Fitting an antibody Fv to an Hpt domain

A surface that mixes oily side chains with charged ones poses a chemical problem: a binder has to cover the hydrophobic parts without stripping water from charges that it leaves unpaired. The mostly helical site on this target, an Hpt domain-containing protein from Eubacteriales, was such a surface.

Target sequence: MCFSQLLVLIGVDAPDAVARFGGQEALLRRFLLKFPQDPTFGALDAAHNAGDIEALTRQVHTLKGVTANLGLAPLSRLAADYLAALRAGTPLSALDAQYQALCAEYRRVTEAIVQFSAGNPA

Starting heavy and light variable domains: VH: EVQLVQSGAEVKKPGASVKVSCKASGYTFTSYSMHWVRQAPGQGLEWIGYIDPKDGTTTYRRKFQGRVTMTADTSTSTVYMELSSLRSEDTAVYYCARVAYETFAFTYWGQGTLVTVSS VL: DVQVTQSPSSLSASVGDRVTITCRSSQSISEFFAIGGLSWYLHKPGKAPQLLIYEASNRASGVPDRFSGSGSGTDFTLTISSLQPEDFATYYCQQLDGARVTFGQGTKVEIK

Predicted complex (target, then binder):
């Protein structure tokens, strides 16, 4: 799998994402390949399991920002929608389906990146 | 081996323009943006902006917007930085610089070009 | 623009001293982009700057192990464990924000 195929697979809007990095696809690639190492989602999941709404909201906001800047459009949209529901005061029990969709997309993206990295060592 | 070779020193009067060149070799010219950094006497390093030689897209530090123009000539693998309406505070050594893939930090630097603006 | 603030502006030290320089980045998106885009340079008059540290803590090729970088959030530190005669120079941190670059104002390390 080449990098352009990875971008399609994980839903990156390649022109917009590359433009954020000054047209340097290699810089986008470097940050994308490190994204699975970002601790935000782990902290997000821990806050969710603890019922800590304030920490959860903060971590979801961070995830939205990171994924938007990397061009991870489906994941960013799921984070944005979940964030809006949290800020509206929707109880976690009413958001389980949204949370599971967020987790599933996060896993799909990060597993694809890890597989790409394993097949394309630096 | 990546090499960045810059044009020679310039002496200019206030209000003039200067155009500094940076000839790149040892890599695929269109694969990396070229940055410009300067240092005035007694001052720190100051980023000016970059050009993407693939399509000519530029980004300039706000301070230089309207006075700096960067261009690239892919046939000669050369980038140019032109600074207009020169003032005495533009006296500096001007460097071109490129990131390394492995570090994404400025590993490759030109030798520097002294531009002196004197009345 | 992202702002980068170094401290101190200058310091005097002797050969063998431990030197610590700090850098605070206003990188607004996240720690992920702050750490990933933070580097340190050594600069001597008449020479091009030399990369020392990238991604906050990784030594560039050929850089002696007396140089180390650390940091978390938006606060970063360059440490020289035992200052050598060739280490008297000006040191800069640098933050990437996308493809945009900001240098700190520099820290001049002078012989006492």
């Amino acid at each position: 799998m080449c990098f352009s195929q990875l971008l399609v697979l994980i839903g990156v809007d390649a022109p917009d994402a590359v433009a954020r990095f000054g047209g340097q696809e290699a810089l986008l690639r470097r940050f994308l390949l490190k994204f699975p190492q970002d601790p935000t989602f782990g902290a997000l999941d821990a806050a969710h399991n603890a019922g800590d709404i304030e920490a959860l909201t903060r971590q979801v906001h961070t995830l939205k920002g990171v994924t938007a800047n990397l061009g991870l459009a489906p994941l960013s949209r799921l984070a944005a929608d979940y964030l809006a529901a949290l800020r509206a005061g929707t109880p976690l029990s009413a958001l389980d389906a949204q949370y599971q969709a967020l987790c599933a997309e996060y896993r799909r993206v990060t597993e694809a990146i890890v597989q790409f990295s394993a097949g394309n060592p630096a | 081996e990546v090499q960045l070779v810059q044009s020679g020193a310039e002496v200019k009067k206030p209000g003039a323009s200067v155009k500094v060149s940076c000839k790149a070799s040892g890599y695929t010219f269109t694969s990396y943006s070229m940055h410009w950094v300067r240092q005035a006497p007694g001052q720190g390093l100051e980023w000016i902006g970059y050009i993407d030689p693939k399509d000519g897209t530029t980004t300039y530090r706000r301070k230089f917007q309207g006075r700096v123009t960067m261009t690239a000539d892919t046939s000669t693998s050369t980038v140019y930085m032109e600074l207009s309406s020169l003032r005495s505070e533009d006296t500096a050594v001007y460097y071109c610089a490129r990131v390394a893939y492995e570090t994404f930090a400025f590993t490759y630097w030109g030798q520097g070009t002294l531009v002196t603006v004197s009345s | 623009d992202v702002q980068v603030t170094q401290s101190p502006s200058s310091l005097s030290a002797s050969v063998g001293d431990r030197v610590t320089i700090t850098c605070r980045s206003s990188q607004s998106i996240s720690e992920f982009f702050a750490i990933g885009g933070l580097s340190w340079y050594l600069h001597k008059p008449g020479k091009a700057p030399q990369l020392l540290i990238y991604e906050a803590s990784n030594r560039a090729s050929g850089v002696p192990d007396r140089f180390s970088g650390s940091g978390s959030g938006t606060d970063f530190t360059l440490t020289i464990s035992s200052l050598q005669p060739e280490d008297f120079a000006t040191y800069y941190c640098q933050q990437l924000d996308g493809a945009r670059v900001t240098f700190g104002q520099g820290t001049k390390v002078e012989i006492k």

All structures and effects on binding described here came from computational prediction, not laboratory measurement. Residues are numbered sequentially along each chain, not by an antibody scheme. Each variant was built on the best design so far and compared with it.

Heavy Ser33 in CDR-H1, which hydrogen-bonded to the backbone of target Gly22, was mutated to Tyr. This was predicted to diminish binding, and Ser stayed. The variant could not be placed reliably on the target, but a rigid ring may have been too bulky so near the target's backbone.

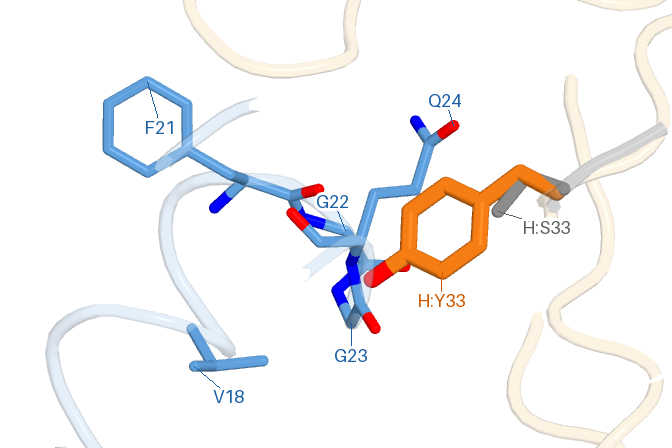
Heavy Ser33 to Tyr, overlaid on the earlier pose near target Phe21, Gly22 and Gln24, with the old side chain gray, the new one orange and target residues blue. These views use one predicted model apiece and draw its polar contacts as dashes; the text counts only contacts that most of the models share.

The mutation of heavy Lys54 to Ser shortened a CDR-H2 residue that only grazed target Gly23. Predicted binding was essentially unchanged, so Lys was retained. Ser made no lasting contact, and heavy Tyr50 stopped resting against target Gly22. Position 54 probably contributed little.

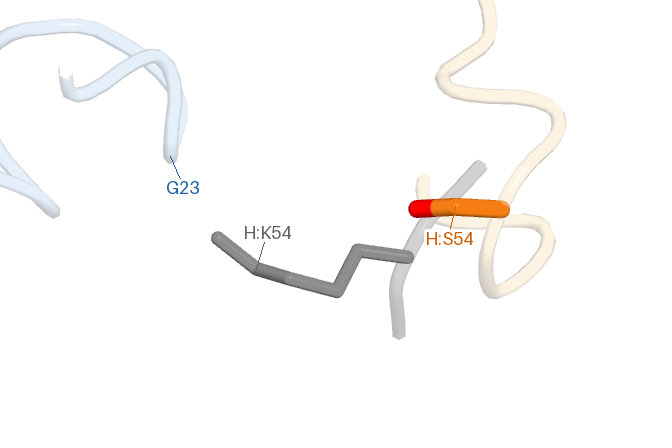
Heavy Lys54 to Ser, beside target Gly23.

In CDR-L1, light Gly36 to Tyr added a ring where the glycine had just brushed target Phe31. The mutation was predicted to boost binding and was carried forward. Tyr lay against target Phe31 and Lys34 and hydrogen-bonded to target Gln37. It likely filled vacant space, its ring suiting both an aromatic neighbor and the hydrocarbon stem of a lysine.

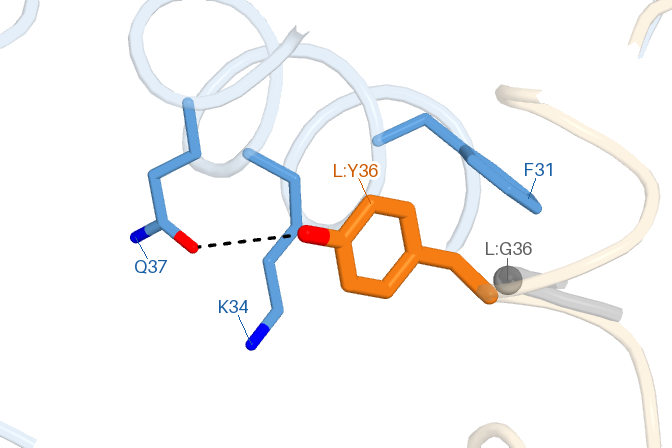
Light Gly36 to Tyr, with target Phe31, Lys34 and Gln37.

Heavy Tyr101 in CDR-H3, whose backbone hydrogen-bonded to target Arg30, was changed to Glu. Predicted binding diminished sharply, and Tyr was kept. No dependable pose emerged. A backbone bond does not explain this side-chain preference, though the ring may have supported the loop or covered nearby surface.

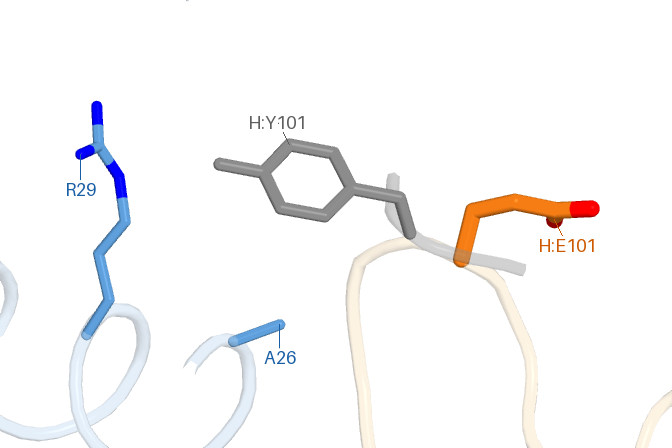
Heavy Tyr101 to Glu, near target Ala26 and Arg29.

In the same loop, heavy Phe104 to Arg replaced a ring nestled against target Gln24, Ala26, Leu27 and Arg30. This variant was predicted to diminish binding greatly and was set aside. Its placement was uncertain, but a positive charge would plausibly be unwelcome between a leucine and another arginine.

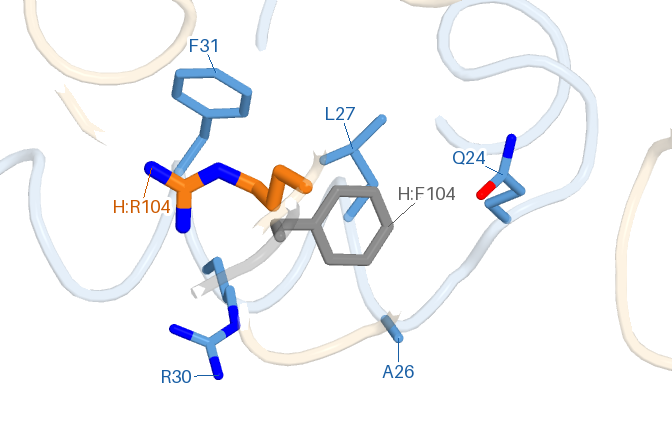
Heavy Phe104 to Arg, among target Gln24, Ala26, Leu27, Arg30 and Phe31.

Light Phe33 to Leu altered a CDR-L1 residue that touched target Phe21, Phe31, Val66, Asn69 and Leu70. Modelled binding diminished steeply, so Phe remained. Of those target residues, Leu reached only Phe31 and Asn69. Being hydrophobic was apparently not enough without the ring's breadth to span the patch.

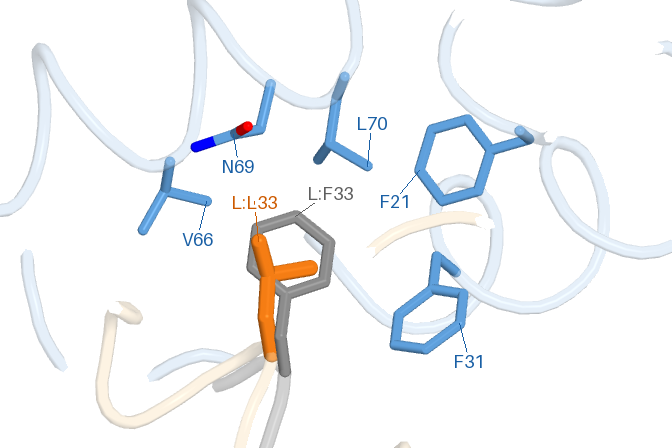
Light Phe33 to Leu, with target Phe21, Phe31, Val66, Asn69 and Leu70.

Light Gly37, in glancing contact with target Phe31, was mutated to Met. The change was predicted to diminish binding severely and was dropped. The model found no convincing arrangement for the complex. There may have been no room for a side chain, or the loop may have needed glycine's unusual backbone freedom.

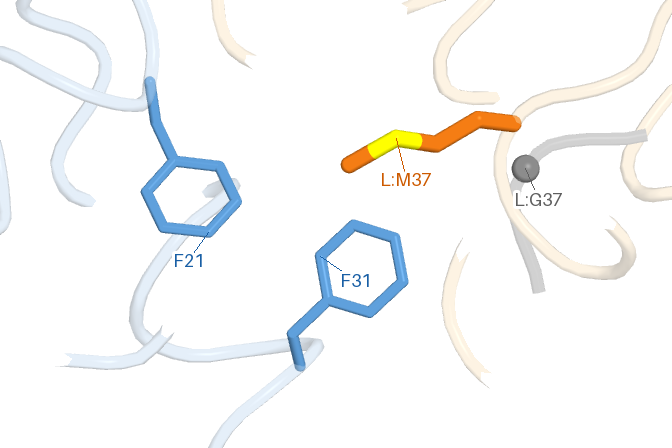
Light Gly37 to Met, near target Phe21 and Phe31.

One variant combined light Phe32 to Val with light Glu55 to Tyr. The Phe had sat among target Phe31, Lys34, Phe35, Asp38, Val66 and Leu70, while the Glu, in CDR-L2, formed salt bridges with target Arg30 and Lys34. Together they were predicted to diminish binding greatly, and neither was kept. With no reliable pose, the loss could have reflected the missing ring, the missing charge or both.

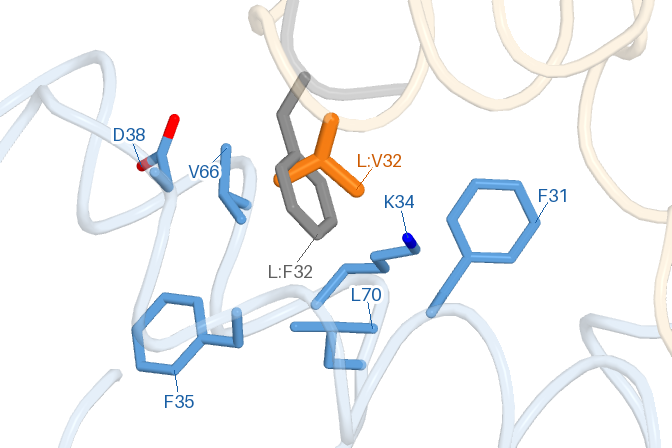
Light Phe32 to Val from the paired variant, overlaid on the earlier pose near target Phe31, Phe35, Val66 and Leu70.

Light Phe32 to Val was also made alone, removing the ring from that same pocket. Predicted binding again diminished sharply, and the variant was discarded. Its pose was unresolved, but Val was probably too short to fill the space. This mutation thus sufficed for a large loss, leaving the effect of replacing light Glu55 unknown.

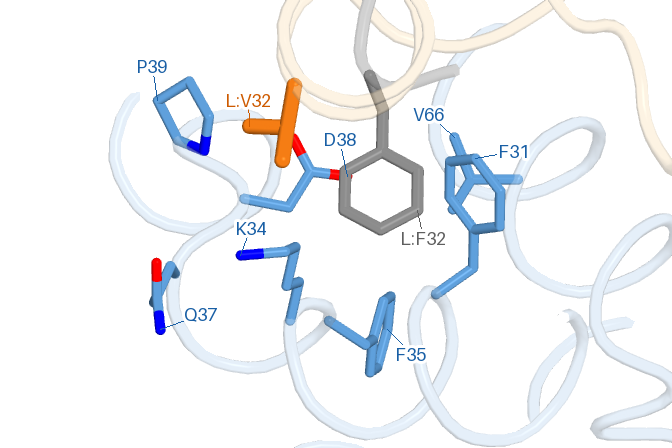
Light Phe32 to Val alone, with target Phe31, Lys34, Phe35 and Val66.

Light Phe32 to Asp swapped the ring lying against target Phe35, Asp38 and their neighbors for a short acid. It was predicted to diminish binding heavily, so Phe stayed. No trustworthy pose was obtained. Burying a carboxylate in a largely oily pocket, next to another acid, would likely be costly.

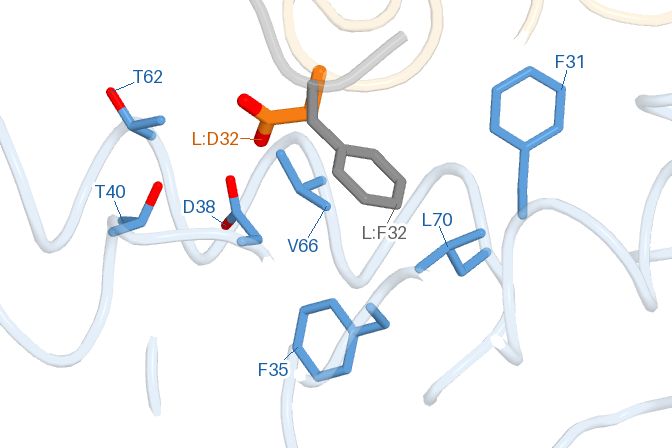
Light Phe32 to Asp, overlaid on the earlier pose near target Phe31, Phe35, Asp38 and Val66.

In CDR-L3, light Gly98 to Leu changed a residue that skimmed target Arg20, Phe21 and Leu27. Predicted binding received a boost, and this variant, which also carried light Tyr36, became the best design so far. Leu settled against target Arg20, Phe21 and Asn69, presumably burying surface that glycine had left open.

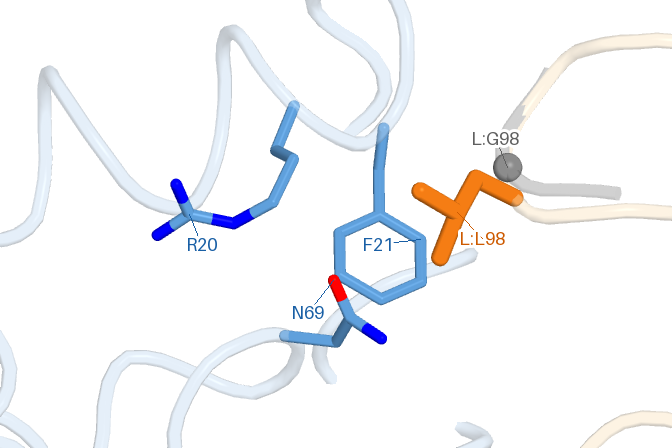
Light Gly98 to Leu, with target Arg20, Phe21 and Asn69.

Light Phe32 to Trp enlarged the ring in the pocket around target Phe31, Phe35 and Val66. The mutation was predicted to diminish binding greatly and was not adopted. Trp touched the same target residues as Phe, so the contacts did not explain the result. Its larger shape may have strained the fit.

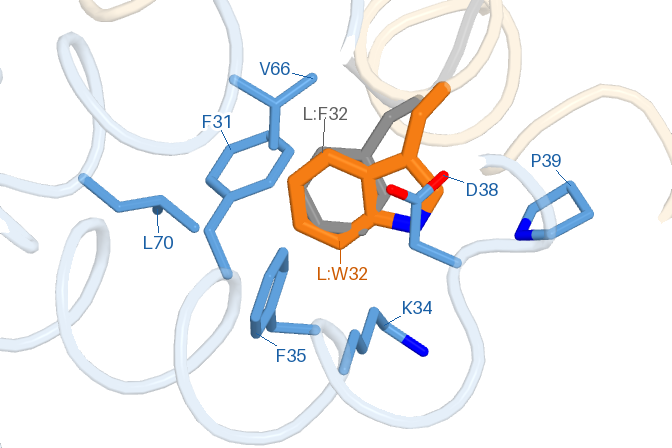
Light Phe32 to Trp, among target Phe31, Phe35, Asp38, Val66 and Leu70.

Heavy Ala100 to Asn came together with heavy Phe104 to Leu. The Ala had no stable target contact, and the Phe leaned on target Ala26, Leu27 and Arg30. The pair was predicted to boost binding, and both were carried forward. Asn likewise made no consistent contact, while Leu met target Arg30 and Phe31.

Around them, target Gln24 gained hydrogen bonds from heavy Ser33 and Tyr101, and heavy Tyr50 shifted its packing there from target Gly22. Heavy Tyr101 lost its backbone bond to target Arg30, and light Tyr36 its bond to target Gln37. The heavy loops may have settled into a better fit, but neither mutation could be credited alone.

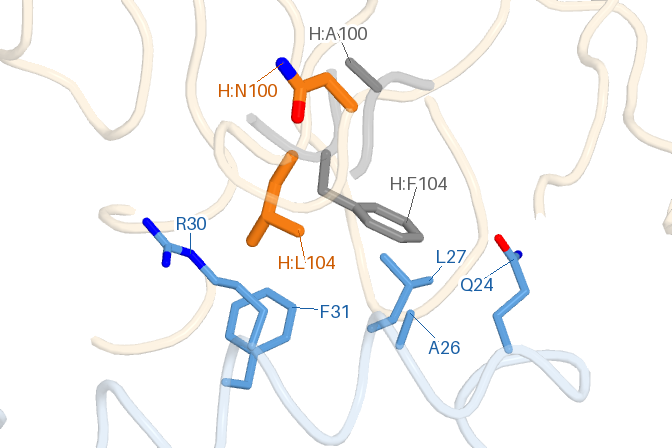
Heavy Ala100 to Asn and Phe104 to Leu, with target Gln24, Leu27, Arg30 and Phe31.

Heavy Tyr50 to His was paired with light Phe32 to Trp. The Tyr had hydrogen-bonded to the backbone of target Gly22 and rested on target Gln24, while the Phe occupied its usual pocket. Binding was predicted to diminish steeply, and both were dropped. His kept only the Gln24 contact, Trp retained the pocket contacts and added a hydrogen bond to target Asp38, and light Leu96 lost touch with target Phe31. Trp had already caused a large predicted loss alone, so the part played by His was unclear.

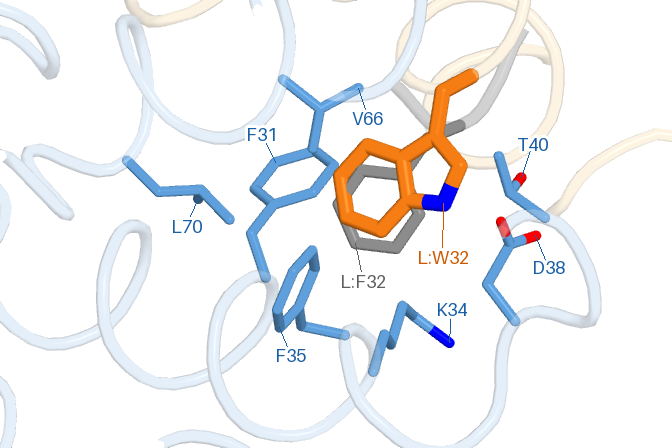
Light Phe32 to Trp in the paired variant, with target Phe31, Phe35, Asp38 and Leu70.

Heavy Ser33, now hydrogen-bonded to target Gln24, was mutated to Leu. Predicted binding held about level, and Ser was retained. Leu and heavy Tyr101 both pressed against Gln24, light Tyr36 regained its bond to target Gln37, and heavy Tyr50 lost its contacts with target Gly22 and Gln24. These gains and losses may have cancelled.

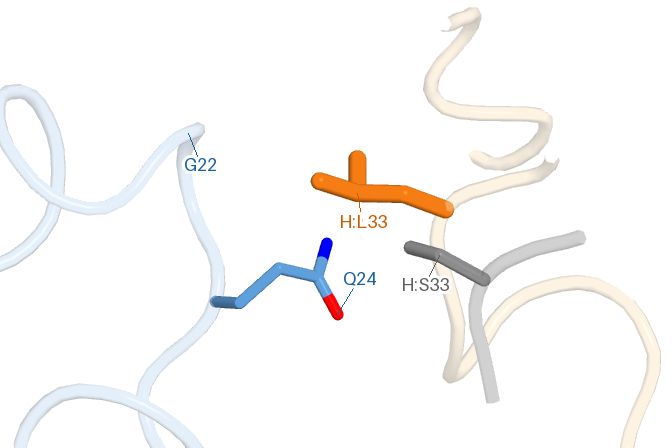
Heavy Ser33 to Leu, beside target Gly22 and Gln24.

The best design overall carried light Gly36 to Tyr, light Gly98 to Leu, heavy Ala100 to Asn and heavy Phe104 to Leu. Together these were predicted to boost binding greatly over the start, with a confidently modelled interface.

Final sequences: VH: EVQLVQSGAEVKKPGASVKVSCKASGYTFTSYSMHWVRQAPGQGLEWIGYIDPKDGTTTYRRKFQGRVTMTADTSTSTVYMELSSLRSEDTAVYYCARVNYETLAFTYWGQGTLVTVSS VL: DVQVTQSPSSLSASVGDRVTITCRSSQSISEFFAIYGLSWYLHKPGKAPQLLIYEASNRASGVPDRFSGSGSGTDFTLTISSLQPEDFATYYCQQLDLARVTFGQGTKVEIK

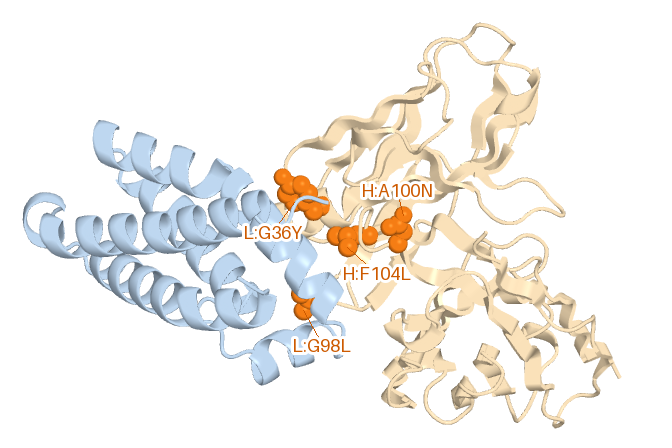
The whole final complex, with the target pale blue, the binder pale orange and side chains that differ from the start as orange spheres.

For this target, the predictions favored Phe at light 32 and 33, covering the hydrophobic patch around target Phe31, Val66 and Leu70. They favored extending that cover with Tyr at light 36 and Leu at light 98, while keeping Gly at light 37. In the heavy chain they preferred Tyr101, with Leu104 and Asn100 as a pair. Polar partners completed the modelled interface: heavy Ser33, Tyr50 and Tyr101 met target Gln24, heavy Glu102 paired with target Arg30, and light Glu55 bridged target Arg30 and Lys34. The predictions argued against a smaller, larger or acidic residue at light 32, a smaller one at light 33, added bulk at light 37, Tyr at heavy 33, an acid at heavy 101 and a positive charge at heavy 104.